User: A lysine stands out at this site, on a strand near a pair of phenylalanines. The target is a bacterial CinA C-terminal domain-containing protein, and the binder is a 64-residue minibinder.

Target: MTQSIIQDISIQLGNALIKNHLRIALAESCTGGLVCQHLTNIPGSSAWFDRGFITYSNEAKIELLKVDQTTLLKFGAVSQEVASEMALGALKESHAQIALSITGIAGPSGGSTEKPVGKVFFAIAQHNKIIFNASKVFPGSRENIRESSCLFALNQVLALTLNSQV

Starting binder: MTEEELRRRAERRMRQIKRLFDKAGIEHTSKLERARDEEDGSVYFIIYIFDEDGLVVYVKLVEA

This is the structural model for those sequences.
């Protein structure tokens, strides 16, 4: 059920991006490339999907996306601040006009009182600005948290892209 | 298909989706929006589901 919903959203997103002459880039941490997999599973996705960065380590975030080391030290990798810099970095380091970032705690370990297992931060960047950010705490297993993150993120990008058509 | 027939289909689909959220115990609101494709002039509908914080948690286009 969740995978068929994600496939449907991915098809709709691709169509919306083409109509708006946009390409998307992704910066994934806790989702490990899951979002990129869903998007590239759609035939013809090379017309609207530019690239994905799987920045699973702090070093990858710095090196590939130019996330500021002081931001990582101050707020941690799982933070709105790092998600925002990841999205801006993915935008700058690609040929895309819109970029989506995801960083969080998929578990089953690694949570704290302030950032429990399932805490995931999202950012969307366009025109060198953050146009959307949010966080959620998703329930369930590591797999559930990763899938819910993908579903939530794609819904946000689709909604924003559809609004730009007006 | 007429626009009214398409609207009824979109309304049925929205009710189906809302039932899934209800079964999952997820608080939500919904919106059905009419839209027009600027290139070919066709009408379609957009189903939005929002969580209790007003964030979009589901989007679906309904086209002829």
């Amino acid at each position: 059920m969740t995978q068929s919903i994600i496939q449907d959203i991915s098809i709709q997103l691709g169509n919306a991006l083409i109509k708006n002459h946009l390409r998307i880039a992704l910066a994934e941490s806790c989702t490990g490339g899951l979002v990129c997999q869903h998007l590239t599973n759609i035939p013809g996705s090379s017309a609207w999907f530019d690239r994905g960065f799987i920045t699973y380590s702090n070093e990858a975030k710095i090196e590939l996306l130019k996330v500021d080391q002081t931001t990582l030290l101050k707020f941690g990798a799982v933070s709105q601040e790092v998600a925002s810099e990841m999205a801006l970095g993915a935008l700058k380091e690609s040929h895309a006009q819109i970029a989506l970032s995801i960083t969080g705690i998929a578990g089953p370990s690694g949570g704290s009182t302030e950032k429990p297992v399932g805490k995931v931060f999202f950012a969307i960047a366009q025109h060198n600005k953050i146009i959307f950010n949010a966080s959620k705490v998703f329930p369930g297993s590591r797999e559930n948290i990763r899938e819910s993150s993908c579903l939530f993120a794609l819904n946000q990008v689709l909604a924003l892209t559809l609004n730009s058509q007006v | 298909m007429t626009e009214e027939e398409l609207r009824r289909r979109a309304e049925r689909r929205m009710r189906q989706i809302k039932r899934l959220f209800d079964k999952a115990g997820i608080e939500h609101t919904s919106k059905l929006e009419r839209a027009r494709d600027e290139e070919d002039g066709s009408v379609y509908f957009i189903i939005y589901i929002f969580d209790e914080d007003g964030l979009v948690v589901y989007v679906k286009l309904v086209e002829a």

How do they meet?

Reply: All structures and outcomes here come from computer models, not measurements. That lysine, the target's K136, forms a salt bridge with binder D51. The binder's third strand lies along target helices, hydrogen bonding through its backbone to Q12 and N155. Each design is compared with the parent, the best so far.

User: What's the verdict on I to V at position 46, Y to N at 58 and E to A at 63?

Reply: Unfavorable: weaker predicted binding. In the parent, I46 rests against the target's L162, while Y58 and E63 only graze the target. Valine may shorten that hydrophobic reach, but the new complex is too uncertain to tell.

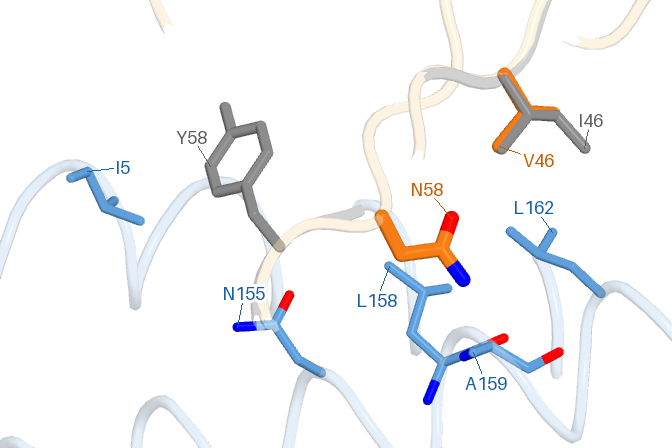
Y to N at 58 and I to V at 46 are overlaid on the parent's pose near I5, N155 and L162, with old side chains gray, new ones orange and target residues blue. Here and below, any dashes link polar atoms that lie close in one sampled model; the description keeps to bonds found in a majority of the models.

User: Gain, loss or wash for D to Q at position 37, Y to E at 58 and K to W at 60?

Reply: A predicted loss. The replacements remove the charges that pair D37 with the target's K19 and K60 with its D8. That may be the cost, though no dependable pose emerges.

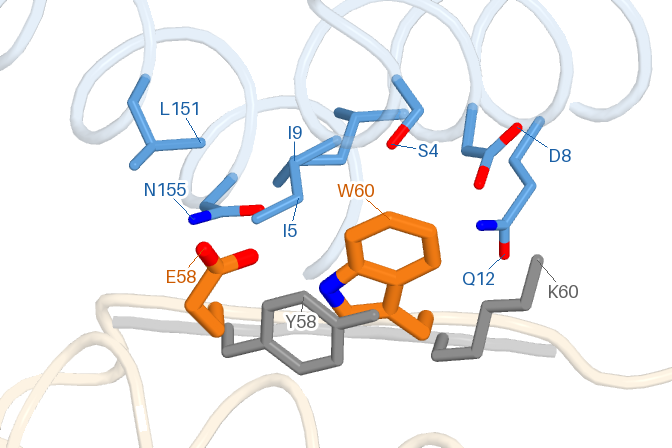
Y to E at 58 and K to W at 60 appear near the target's I5, D8 and Q12.

User: Does D to L at position 37 alone help or hurt?

Reply: It seemingly hurts predicted binding. Leucine cannot form a salt bridge with the target's K19. The binder's placement is uncertain, but this isolated replacement suggests the acid matters.

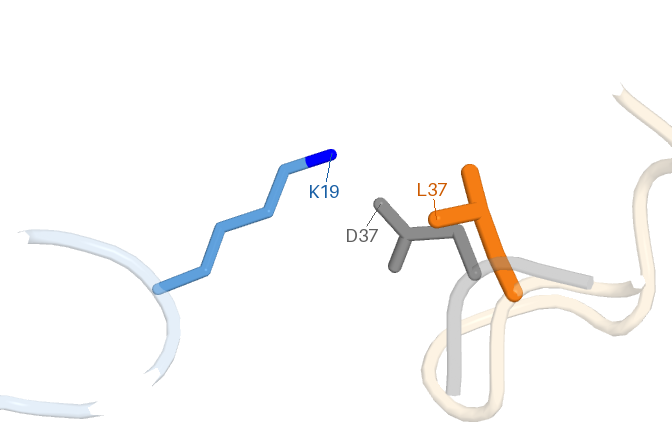
D to L at 37 is shown with the target's K19.

User: What's V to P at position 56 likely to do?

Reply: Likely enhance binding greatly, by the prediction. Like valine, proline touches the target's A159 and hydrogen bonds through its backbone to Q156, but it also nestles against Q156. Binder D53 gains a salt bridge with K136, and binder V59 bonds to Q12 while leaving A159. Proline's ring may brace the loop in a suitable shape. This becomes the parent.

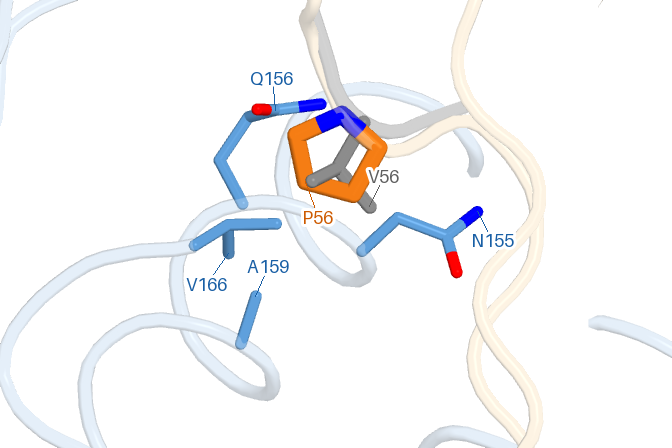
V to P at 56 sits by the target's Q156 and A159.

User: What's the verdict on L to K at position 61?

Reply: Unfavorable: binding is predicted to weaken. The backbone bond to the target's Q12 survives, but packing against L162 disappears. A new salt bridge from binder E39 to the target's K19 apparently cannot repay that hydrophobic contact.

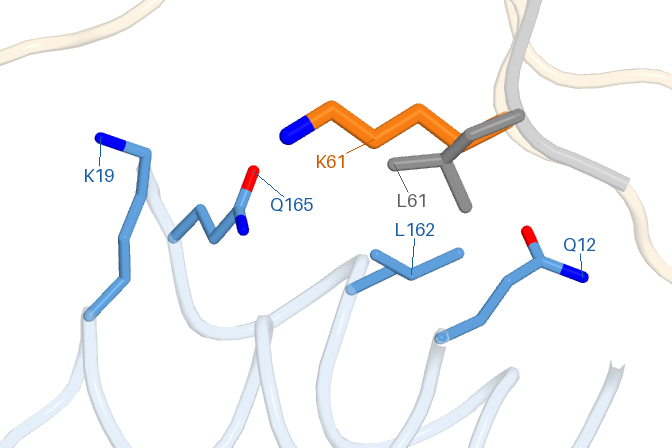
L to K at 61 is drawn with the target's Q12 and L162.

User: Quick check on Y to F at position 48, V to I at 57 and K to G at 60?

Reply: A large predicted loss, with no reliable placement. Phenylalanine lacks the hydroxyl Y48 offers the target's N163, isoleucine adds bulk beside its F152, and glycine abandons the salt bridge to its D8. Any could contribute.

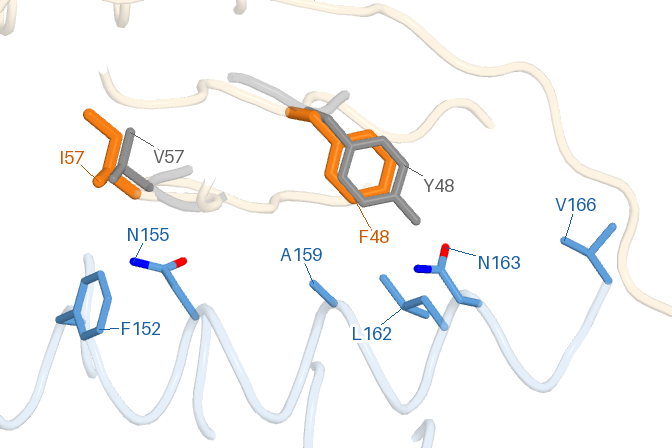
Y to F at 48 and V to I at 57 appear near the target's F152, N155 and N163.

User: Is E to K at position 38, with Y to F at 44 and L to H at 55, a gain or a loss?

Reply: Seemingly a large gain in predicted binding. Where E38 has no lasting contact, K38 hydrogen bonds to the target's S164 backbone and lies against Q165 and V166. F44 only brushes Q165. H55 keeps leucine's packing on the target's F132 and F152, and its polar ring also touches and hydrogen bonds to K136. The credit cannot be divided, and all three carry forward.

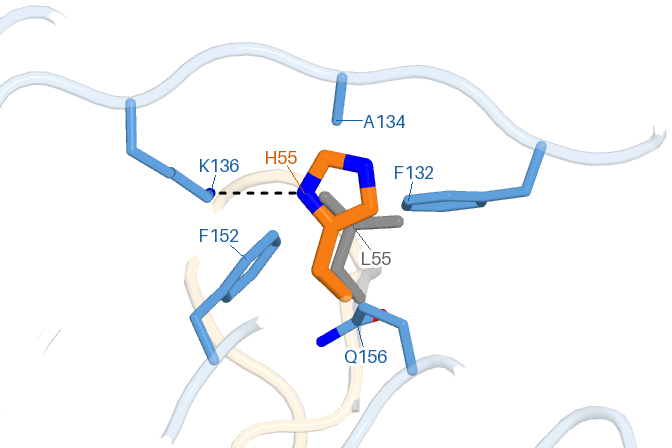
L to H at 55 is shown among the target's F132, K136 and F152.

User: What's expected from E to D at position 39, F to Y at 44, I to F at 46 and K to Y at 60?

Reply: Likely much weaker binding in the prediction. Positions 39 and 44 have only glancing contacts to lose. F46 may crowd the target's L162, and Y60 lacks the charge for its D8, but the model cannot settle the complex.

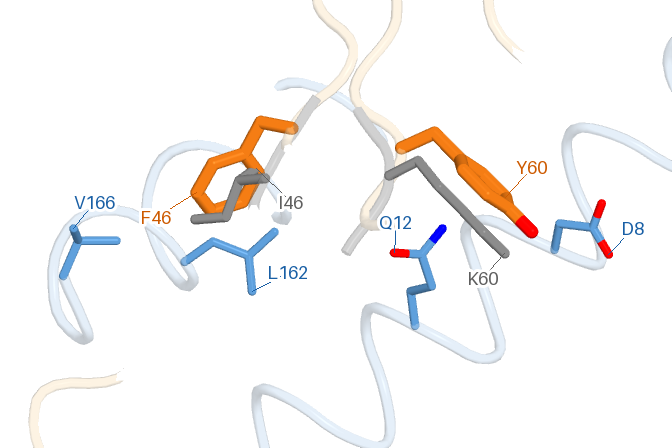
K to Y at 60 and I to F at 46 appear with the target's D8 and L162.

User: What's the verdict on E to R at position 39, E to A at 52 and V to L at 57?

Reply: Unfavorable: weaker computed binding. R39 turns a glancing contact into a hydrogen bond to the target's K19 backbone, position 52 stays clear, and L57 keeps the backbone bond to N155. Binder K38 and Y58 gain contacts, while P56 loses its packing on the target's Q156 and A159. These mixed changes don't clearly explain the decline.

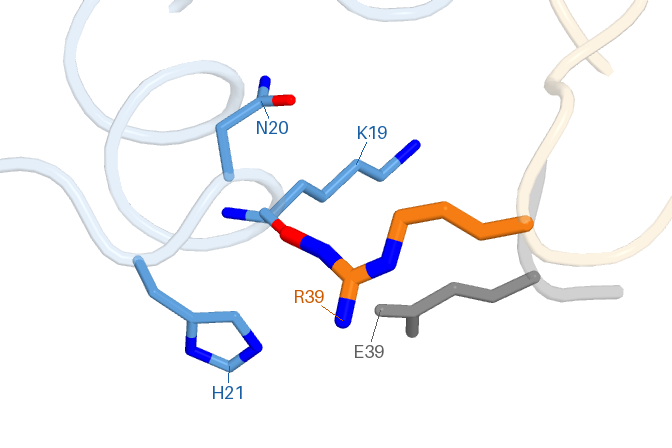
E to R at 39 lies by the target's K19, N20 and H21.

User: Gain, loss or wash for L to K at position 61 on this parent?

Reply: A large predicted loss, and the pose becomes unreliable. As before, a charged side chain seems a poor substitute for leucine against the target's L162.

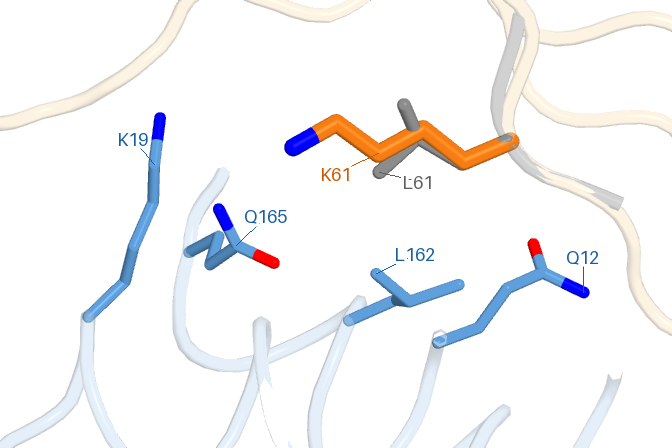
L to K at 61 is overlaid on the parent's pose near the target's Q12 and L162.

User: Do E to I at position 33, I to V at 46, Y to R at 48 and H to N at 55 help or hurt?

Reply: They seemingly hurt predicted binding badly. Positions 33, 46 and 48 lose touch with the target's V166, L162 and A159, respectively. N55 holds its K136 but leaves F132 and F152. The binder shifts, finding other packing on the target's I5 and V166 but breaking the salt bridge from D37 to K19. Lost hydrophobic anchoring is a plausible cause.

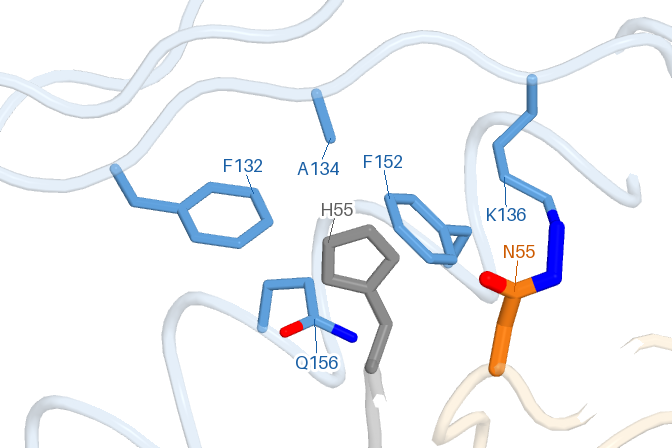
H to N at 55 is drawn with the target's F132, K136 and F152.

User: What are E to A at position 33, D to E at 53, V to T at 57 and Y to F at 58 likely to do?

Reply: Likely diminish predicted binding sharply. Yet E53 still pairs with the target's K136, T57 and F58 meet its N155 as before, and A33 loses just a faint touch on V166. Binder Y48 even gains a bond to N163. The contacts don't explain this result.

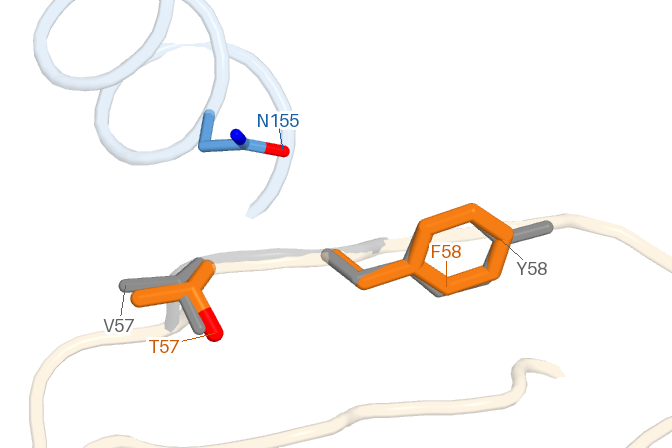
V to T at 57 and Y to F at 58 appear by the target's N155.

User: What's the verdict on E to R at positions 33 and 39, F to L at 50 and V to L at 57?

Reply: Favorable: stronger predicted binding, making this the parent. R33 hydrogen bonds to the target's N163 and R39 to its K19 backbone. L50 stays clear, and L57 still bonds to N155. Binder Y58 now engages the target's I5 and D8, and K38 bonds backbone to backbone with Q165, though P56 leaves A159. R39 and L57 also appear in an earlier losing design, so the difference presumably involves R33, L50 or keeping E52.

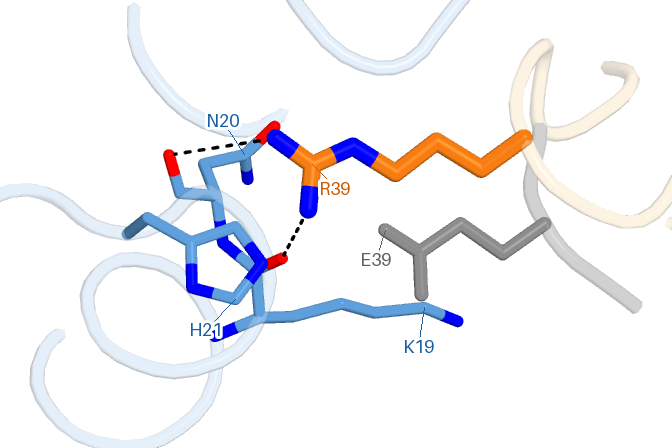
E to R at 39 is shown beside the target's K19, N20 and H21.

User: Quick check on A to K at position 24?

Reply: A predicted wash, so the parent stays. Lysine packs against the target's M1, which alanine only skims, but contact with a chain end may be worth little.

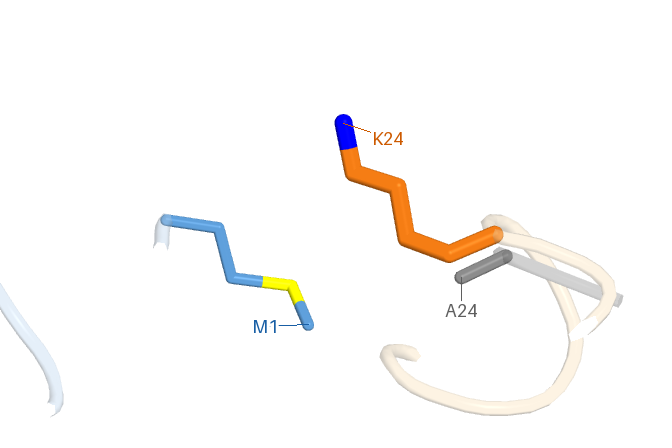
A to K at 24 appears with the target's M1.

User: Is K to L at position 38 a gain or a loss?

Reply: Seemingly a loss in predicted binding. The hydrogen bonds to the target's S164 and Q165 vanish, and leucine only brushes Q165 and V166. Binder L61 also slips off the target's L162, although Y48 gains a bond to N163.

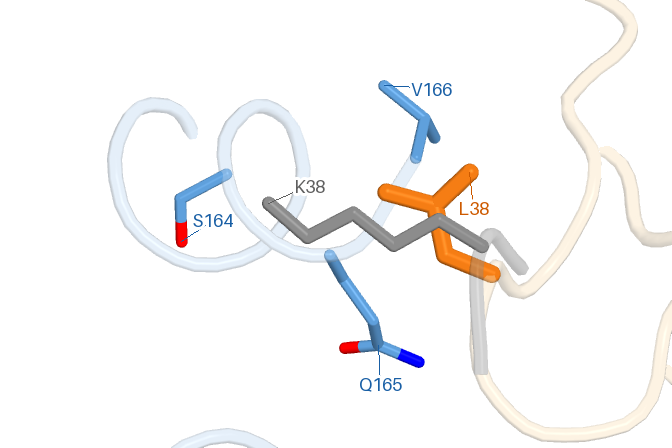
K to L at 38 is drawn with the target's S164, Q165 and V166.

User: What's K to A at position 38 likely to do?

Reply: Likely nothing to predicted binding, and K38 stays. Alanine gives up the packing and the bond to the target's S164 but, unlike leucine, keeps the backbone bond to Q165. That suggests the backbone's position matters more than lysine's side chain.

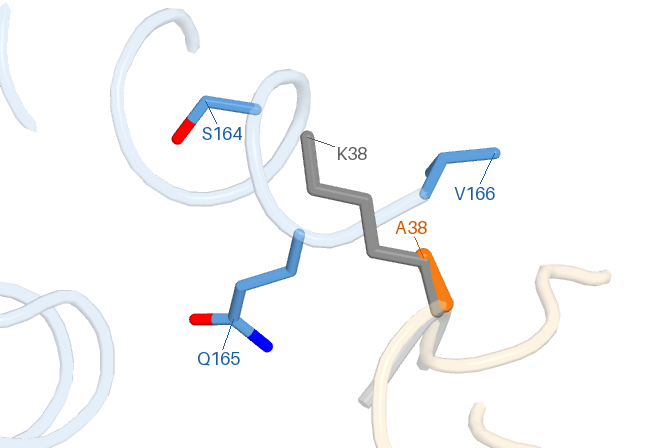
K to A at 38 sits by the target's S164, Q165 and V166.

User: What's the verdict on R to A at position 39, P to L at 56 and K to M at 60?

Reply: Unfavorable: far weaker predicted binding, without a trustworthy pose. The design sheds the arginine that reaches the target's K19, the proline beside its Q156 and the charge facing its D8. Their effects can't be separated.

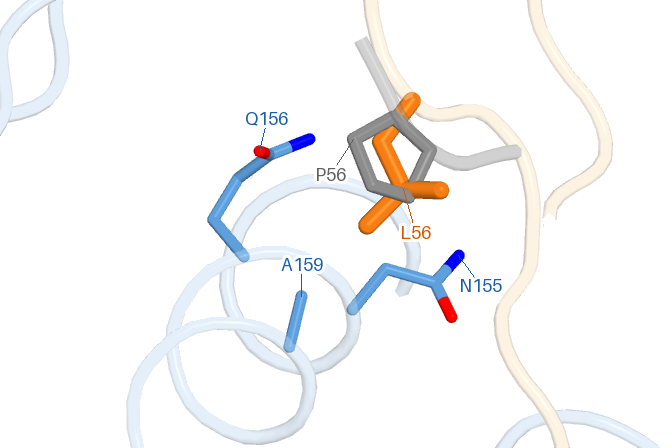
P to L at 56 appears near the target's N155, Q156 and A159.

User: Which design is best overall, and what does this target want?

Reply: The one that introduces R33, R39, L50 and L57, retaining K38, F44, H55 and P56. Its modelled interface is confident, and it is predicted to bind far better than the start.

Final binder: MTEEELRRRAERRMRQIKRLFDKAGIEHTSKLRRARDKRDGSVFFIIYILDEDGHPLYVKLVEA

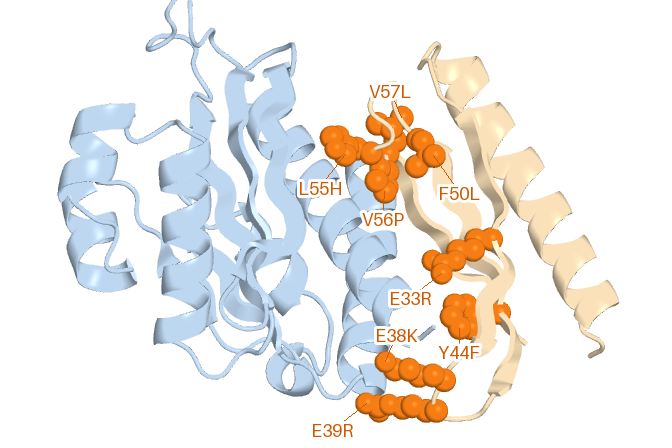
The final complex shows the target in pale blue and the binder in pale orange, with side chains that differ from the start as orange spheres.

The predictions favor a binder strand whose backbone, at positions 57, 59 and 61, hydrogen bonds to the target's N155 and Q12, preceded by proline at 56. They favor aliphatic side chains at 46 and 61 against the target's L162, and an acid at 37 for its K19.

Less well isolated are lysine at 60 for the target's D8, acids at 51 and 53 for its K136, histidine at 55 among F132, K136 and F152, tyrosine at 58 by I5 and D8, and arginines at 33 and 39. Position 38 accepts lysine or alanine.

The replacements to avoid are lysine at 61 and leucine at 37 or 38. Removing the charge at 60 also looks risky, since every such design is predicted to bind worse, though always alongside other replacements.